The target is CysO-cysteine peptidase.

Target sequence: MDEERFYLPQALLQAIIDHARRDDPLEACGALAGQGSHARRVYPLTNTMRSPYRYMTDPKELYRAIKDAEKSGMEIIAFYHSHTHTPAYPSQTDVRLATWPEAYYLIVSLQDKASPTVRAFRIHDGRVREVPLEVVPSPQG

Starting minibinder sequence: MSRAEELEKGVEELIELIREFGKNGMTELFKFAIAAFVREKFGDEPEVFQAAYMFLLQVYKGYDVEDVVRRLKRFLRDYRKAQ

In silico complex, binder last:
Amino acid sequence: MDEERFYLPQALLQAIIDHARRDDPLEACGALAGQGSHARRVYPLTNTMRSPYRYMTDPKELYRAIKDAEKSGMEIIAFYHSHTHTPAYPSQTDVRLATWPEAYYLIVSLQDKASPTVRAFRIHDGRVREVPLEVVPSPQG
Amino acid sequence: MSRAEELEKGVEELIELIREFGKNGMTELFKFAIAAFVREKFGDEPEVFQAAYMFLLQVYKGYDVEDVVRRLKRFLRDYRKAQ
């Protein structure tokens, strides 16, 4: 068990991509809740910067997401945002702002708008490590 | 006082608030008061504003206060070097 993966239900992957497309040309952002490395719920958040180059989550929305996840026995395990014109890889600003302990960071790239890519990362002490993203069947709703 | 000195002072005040938050246990009341402080002090510094909110939410979530303070100080150091 020494290979790490982030497990993302297909419905959540689609929700993240849809969010990024809907907000394009502005960056989209949000959070994922679940347990360990298994995402179970997506929380789209408002980008209060309203910018194609930067994002800032709404603190009240994030707080509500944290409380909602707790009520369902989950934790926030990942954050995502979109890059509207650059590859799915963290910028230096993204690395500096990766401040949630043990979180995964997902980036949706719309560099090719017809074929978005999503990649997952761990970011620790300024170091970026890509984690394989495994898309799994969505659980019964 | 210089811009850099104002930022450092604001962060020290935030640290004091975070420590009081951990002691008092009145999360909703302190949330509003601290959020207003963060907007006032860091509203012109988007990266600091976002980081401050993220660290506050970690305190609310129950993360160890002194660990959060240590990471906030590291964030500020790295932010200033990037300026």
């Amino acid at each position: 068990m020494d290979e790490e993966r982030f497990y993302l239900p297909q419905a959540l992957l689609q929700a993240i991509i849809d969010h990024a497309r809907r907000d394009d040309p502005l960056e989209a952002c949000g959070a994922l809740a679940g347990q360990g490395s298994h995402a179970r719920r997506v929380y789209p958040l408002t980008n209060t910067m309203r910018s194609p180059y930067r994002y800032m989550t709404d603190p009240k929305e994030l707080y509500r997401a944290i409380k909602d996840a707790e009520k369902s026995g989950m934790e926030i395990i990942a954050f995502y945002h979109s890059h509207t014109h650059t590859p799915a890889y963290p910028s230096q600003t993204d690395v500096r702002l990766a401040t949630w302990p043990e979180a995964y960071y997902l980036i949706v790239s719309l560099q090719d708008k017809a074929s978005p890519t999503v990649r997952a990362f761990r970011i620790h002490d300024g170091r970026v490590r890509e984690v394989p993203l495994e898309v799994v069947p969505s659980p019964q709703g | 006082m210089s811009r850099a000195e104002e930022l450092e002072k604001g962060v020290e005040e935030l640290i004091e608030l975070i420590r009081e938050f951990g002691k008092n246990g009145m999360t909703e009341l302190f949330k509003f008061a601290i959020a207003a402080f963060v907007r006032e002090k860091f509203g012109d510094e988007p990266e600091v504003f976002q980081a401050a909110y993220m660290f506050l939410l970690q305190v609310y979530k129950g993360y160890d206060v002194e660990d959060v303070v240590r990471r906030l100080k590291r964030f500020l150091r790295d932010y200033r070097k990037a300026q």

Every structure and binding effect described here is a computational prediction, not a measurement.

Does R74K favour or disfavour binding? In the starting design, Arg74 on the binder's fourth helix forms a salt bridge with target Asp125. The prediction is that it does neither. Lys74 still touches Asp125 without the salt bridge, and binder Lys31 gains a hydrogen bond to target Tyr63. The bridge may be dispensable, or the new bond may offset its loss. The starting design remains the running best.

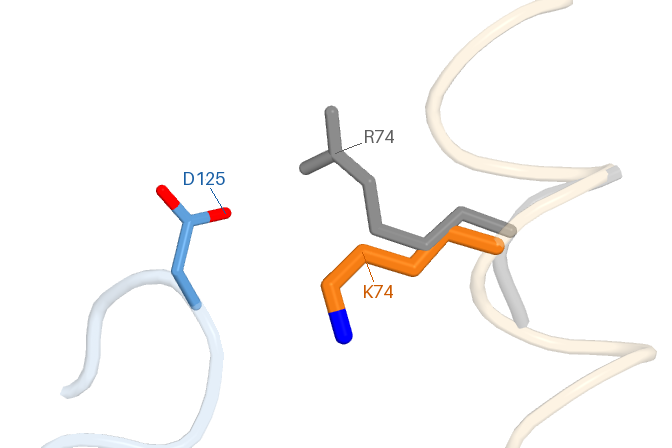
R74K beside target Asp125, with the old side chain in gray, the new one in orange and the target in blue. Here and below, any dashes link polar atoms that lie close in one sampled model; the text goes by what most predictions agree on, which may be fewer bonds.

What does Q50F+R71F do to binding? Gln50, on the binder's third helix, rests against target Met56, while Arg71 on the fourth touches target Pro101 and hydrogen-bonds to the backbone of Thr99. The pair greatly weakens predicted binding and is dropped. No reliable bound arrangement emerges. Phenylalanine cannot supply arginine's hydrogen bond, and a rigid ring may fit poorly at either site, but the two effects cannot be separated.

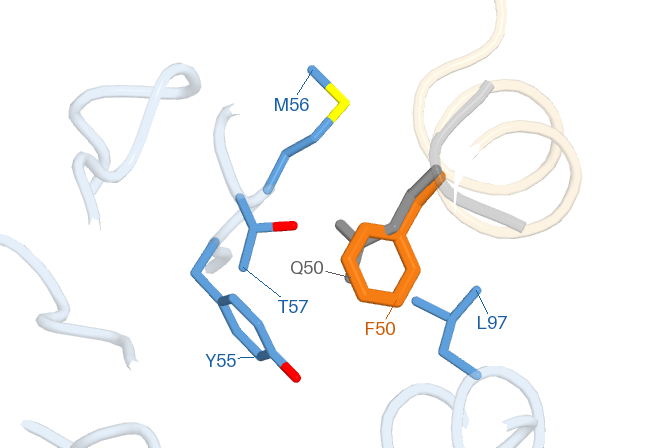
Q50F laid onto the earlier design's pose, with target Tyr55, Met56, Thr57 and Leu97.

How does Y60T+Y63E compare with the running best? Binder Tyr60, on the third helix, lies against target Tyr63 and Lys67 and hydrogen-bonds to the latter. The binder's own Tyr63, in a loop, touches target Pro101. The variant is predicted to underperform by a wide margin and is set aside. Its position on the target is uncertain, but a plausible reading is that threonine and glutamate cannot replace the broad surfaces of the rings.

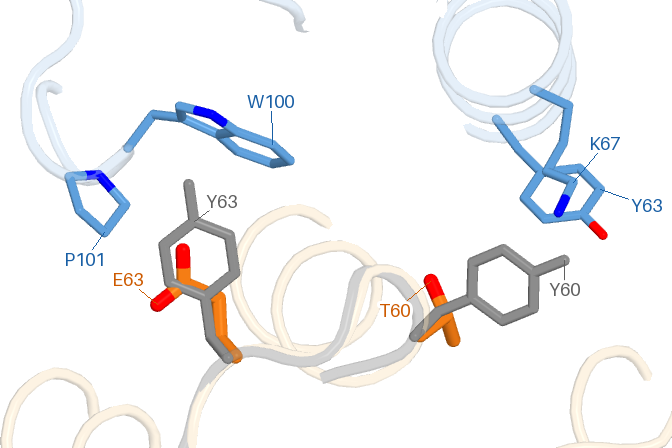
Y60T+Y63E superimposed on the earlier design's pose, with target Tyr63, Lys67, Trp100 and Pro101.

What is the likely effect of L57S? Leu57, on the binder's third helix, nestles among target Leu62, Tyr63, Ile66 and Trp100. A large loss in binding is predicted, so leucine stays. The variant finds no convincing place on the target. Because this mutation comes alone, the loss belongs to position 57, where a small, polar serine probably leaves a hydrophobic hollow unfilled.

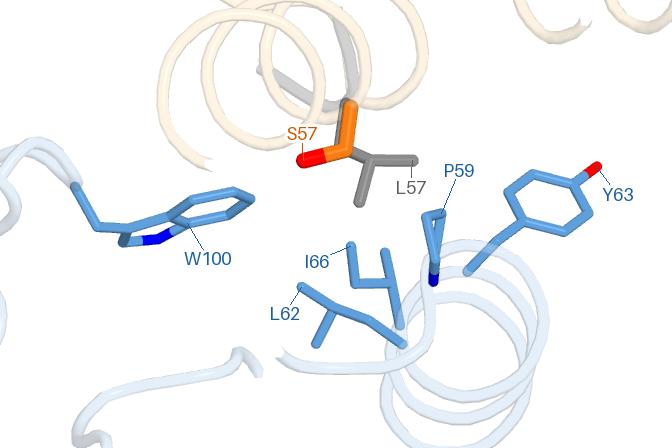
L57S laid onto the earlier design's pose, with target Pro59, Leu62, Tyr63, Ile66 and Trp100.

How does I18L+F49Q affect affinity? Ile18, on the binder's first helix, has no lasting contact with the target, and Phe49 on the third leans on target Met56. Predicted affinity increases, and this variant becomes the running best. Neither Leu18 nor Gln49 consistently touches the target here, so the contacts do not explain the gain, and neither mutation can take the credit alone.

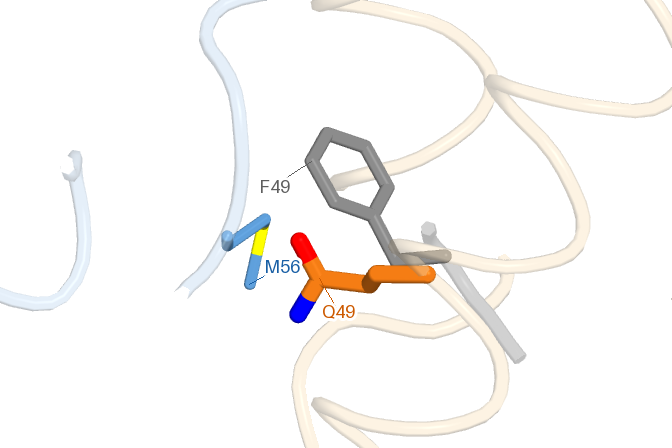
F49Q with target Met56.

Does binding rise after F55I? Phe55, on the binder's third helix, sits against target Thr99. No, predicted binding falls steeply, and phenylalanine is kept. Ile55 only grazes Thr99. Both side chains are hydrophobic, so shape seems to be the issue: the shorter, branched isoleucine probably lacks the ring's reach.

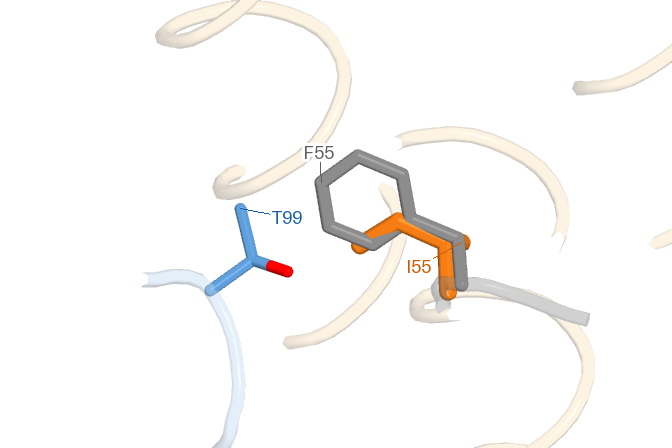
F55I with target Thr99.

Is binding favoured or disfavoured by E47Q+Q58M? Both sites are on the binder's third helix. Glu47 makes a salt bridge with target Arg96 and touches Leu97, while Gln58 hydrogen-bonds to the backbone of target Thr99 and meets Trp100 and Pro101. Binding is strongly disfavoured in the prediction, and the pair is discarded. The complex is too uncertain to read new contacts from. Glutamine lacks the charge for the bridge and methionine's side chain cannot donate a hydrogen bond, so either could be responsible.

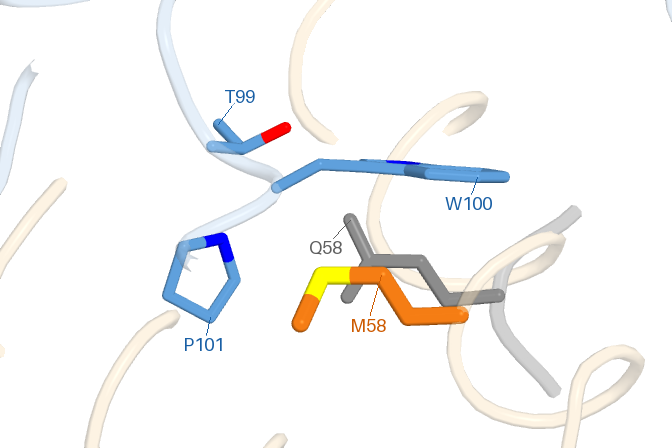
Q58M with target Thr99, Trp100 and Pro101.

What happens to binding with K61E+Y79M? Lys61, on the binder's third helix, runs alongside target Ile66 and Trp100 and forms a salt bridge with Glu70. Tyr79, on the fourth, just brushes target Arg96. Modelled binding weakens sharply, leaving the running best unchanged. No dependable complex results. Repulsion between the new glutamate and target Glu70 is a natural suspect, though Y79M may contribute.

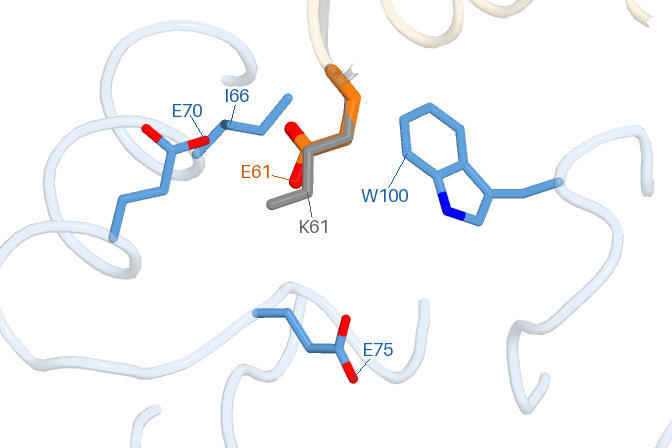
K61E with target Ile66, Glu70, Glu75 and Trp100.

How does Y60V+Y63S fare against the running best? Here binder Tyr60 contacts target Tyr63, and binder Tyr63 lies against target Trp100 and Pro101. The variant is expected to fall far short and is not kept. It has no well-defined placement on the target. As with Y60T+Y63E, losing the rings together is costly, which suggests that at least one matters without showing which.

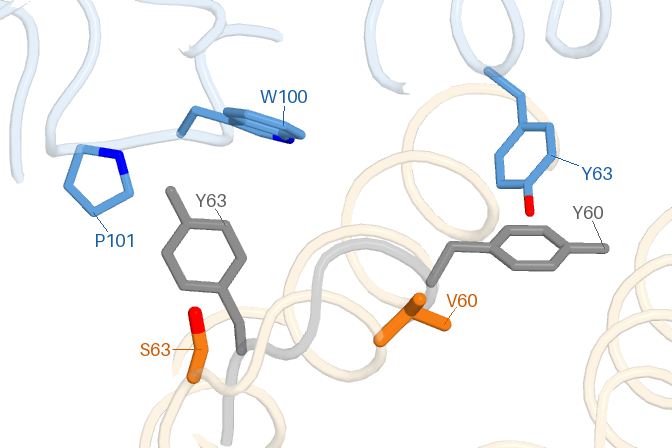
Y60V+Y63S with target Tyr63, Trp100 and Pro101.

What should we expect from E47M? Binder Glu47 still pairs with target Arg96 and rests on Leu97. The computed result is a large loss in binding, so glutamate stays. There is no trustworthy bound structure to inspect, but this time position 47 changes alone. Methionine offers hydrophobic surface without charge, so the salt bridge probably matters, a reading that also fits the variant containing E47Q.

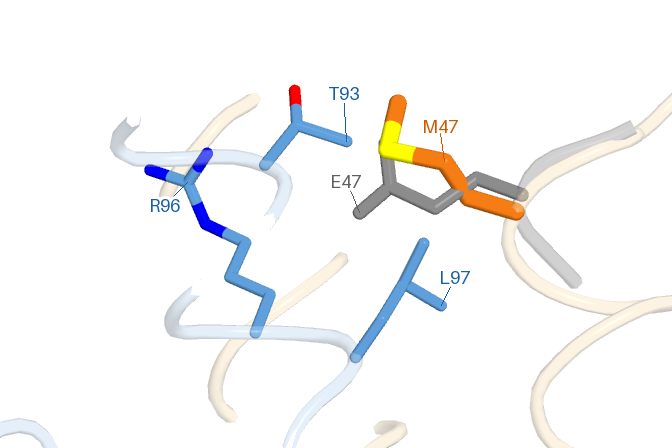
E47M with target Thr93, Arg96 and Leu97.

What effect does Q49Y+R74K have on affinity? Binder Gln49 makes no regular contact with the target, while Arg74 touches target Asp125 and forms a salt bridge with it. Predicted affinity decreases, and the running best stands. Tyr49 reaches target Met56, Lys74 hardly meets Asp125, and binder Lys31 again gains a hydrogen bond to target Tyr63. Since R74K alone is neutral in the starting design, suspicion falls on the ring restored at position 49, although the contacts do not show why it would hurt.

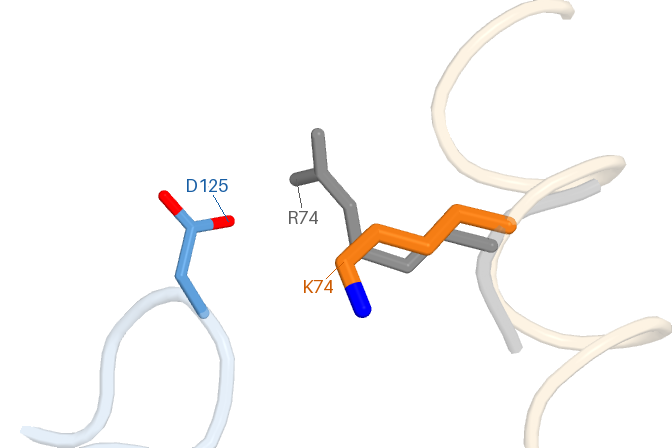
R74K with target Asp125.

Does binding go up with F55A+L57R? Binder Phe55 contacts target Thr99, and Leu57 sits among target Leu62, Tyr63 and Trp100. No, computed binding drops a long way, and both mutations are rejected. The binder cannot be placed with any assurance. Alanine removes a ring and arginine brings charge to a hydrophobic patch, so both may hurt, in keeping with F55I and L57S.

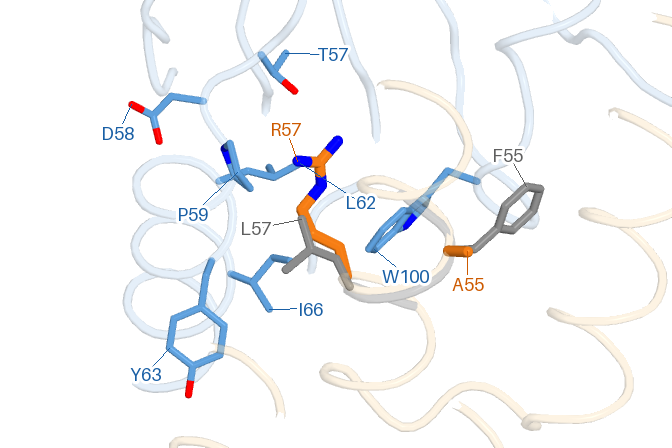
F55A+L57R overlaid on the earlier design's pose, with target Thr57, Asp58, Pro59, Leu62, Tyr63, Ile66 and Trp100.

Does K31L work for or against binding? Lys31, on the binder's second helix, lies against target Tyr63. The mutation strongly favours predicted binding, and the variant becomes the running best. Leu31 keeps that contact and neighbouring Phe32 now joins it, while binder Arg71 loses touch with target Pro101. Leucine probably suits the tyrosine ring because it offers a nonpolar surface with no charge to keep solvated, and it may help the second helix settle against the target.

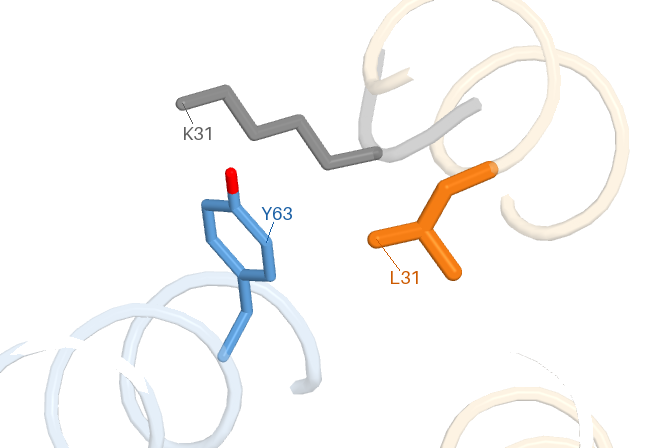
K31L with target Tyr63.

What does F32R do to binding? Phe32, on the binder's second helix, touches target Lys60 and Tyr63. It weakens modelled binding and is not carried forward. Arg32 has no persistent contact with the target, although binder Arg71 regains target Pro101. The likely cost is the lost aromatic packing, perhaps compounded by a positive charge near target Lys60.

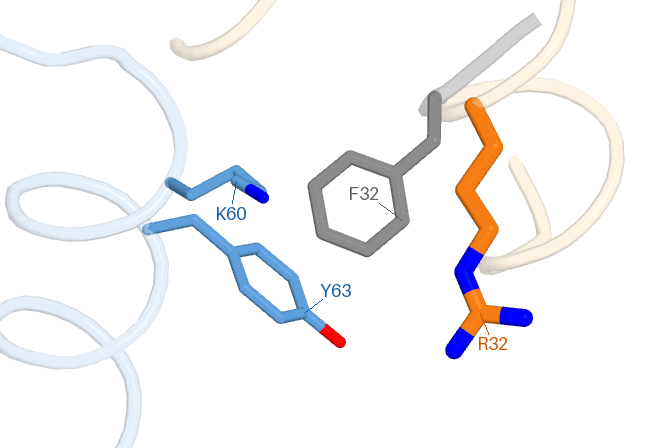
F32R with target Lys60 and Tyr63.

How does A35M+R39K measure up to the running best? Ala35 and Arg39 are both on the binder's second helix, and neither reliably reaches the target. The variant is predicted to outperform the running best and takes its place. Met35 now lies against target Pro59 and Lys60, while Lys39 stays out of regular contact. The longer methionine plausibly extends the interface, though no variant separates it from R39K.

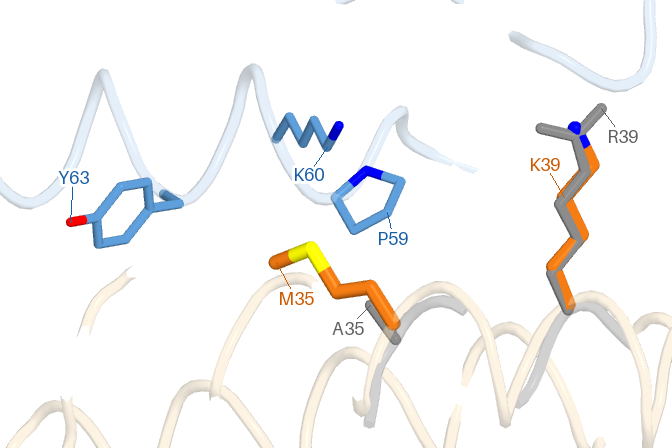
A35M+R39K with target Pro59, Lys60 and Tyr63.

What is P46E+Y53H likely to do? On the binder's third helix, Pro46 touches target Met49 and Tyr53 rests on target Pro59. No real change in binding is predicted, so the running best stays. Glu46 contacts target Met49 and Met56 and forms a salt bridge with Arg54, while His53 still meets Pro59. The new bridge may barely repay the cost of shedding water, or the two mutations may cancel.

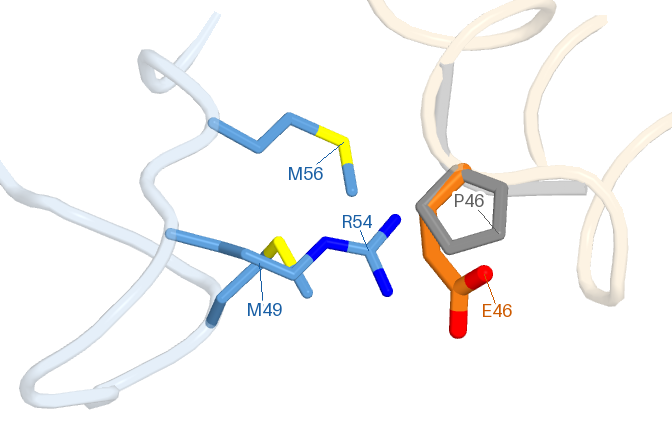
P46E with target Met49, Arg54 and Met56.

The best design overall carries I18L+K31L+A35M+R39K+F49Q. It is predicted to bind far better than the starting design, and its interface is modelled with confidence.

Final sequence: MSRAEELEKGVEELIELLREFGKNGMTELFLFAIMAFVKEKFGDEPEVQQAAYMFLLQVYKGYDVEDVVRRLKRFLRDYRKAQ

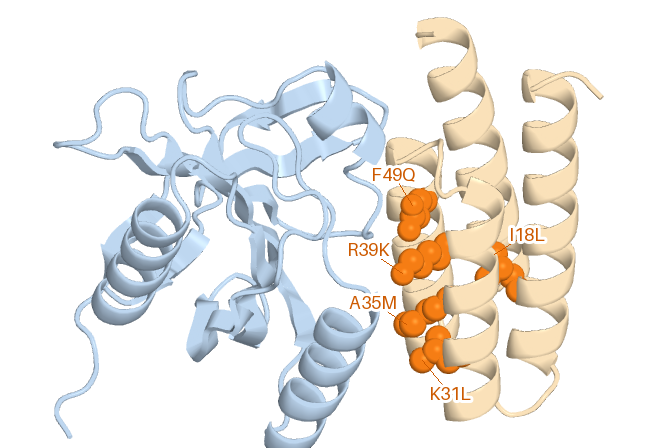
The whole final complex, with the target in pale blue, the binder in pale orange and the side chains that differ from the start as orange spheres.

So what does this target want from a binder? The predictions favour hydrophobic cover for target Leu62, Tyr63, Ile66 and Trp100, centred on binder Leu57, with the ring of Phe55 against target Thr99. On the binder's second helix they favour Leu31 and Phe32 against target Tyr63, and possibly a long nonpolar side chain at 35 reaching target Pro59 and Lys60. They also favour an acidic residue at binder position 47, facing target Arg96.

The evidence from paired mutations is less specific. It supports keeping the binder's tyrosines at 60 and 63, Lys61 opposite target Glu70, Gln58 and Arg71 as hydrogen-bond partners for the backbone of target Thr99, and glutamine over an aromatic ring at binder positions 49 and 50.

On the binder, the predictions argue against a small polar or charged residue at 57, a shorter side chain at 55, positive charge at 31 or 32, and loss of the negative charge at 47. They favour preserving the hydrophobic centre and its polar partners, then extending nonpolar contact around target Tyr63.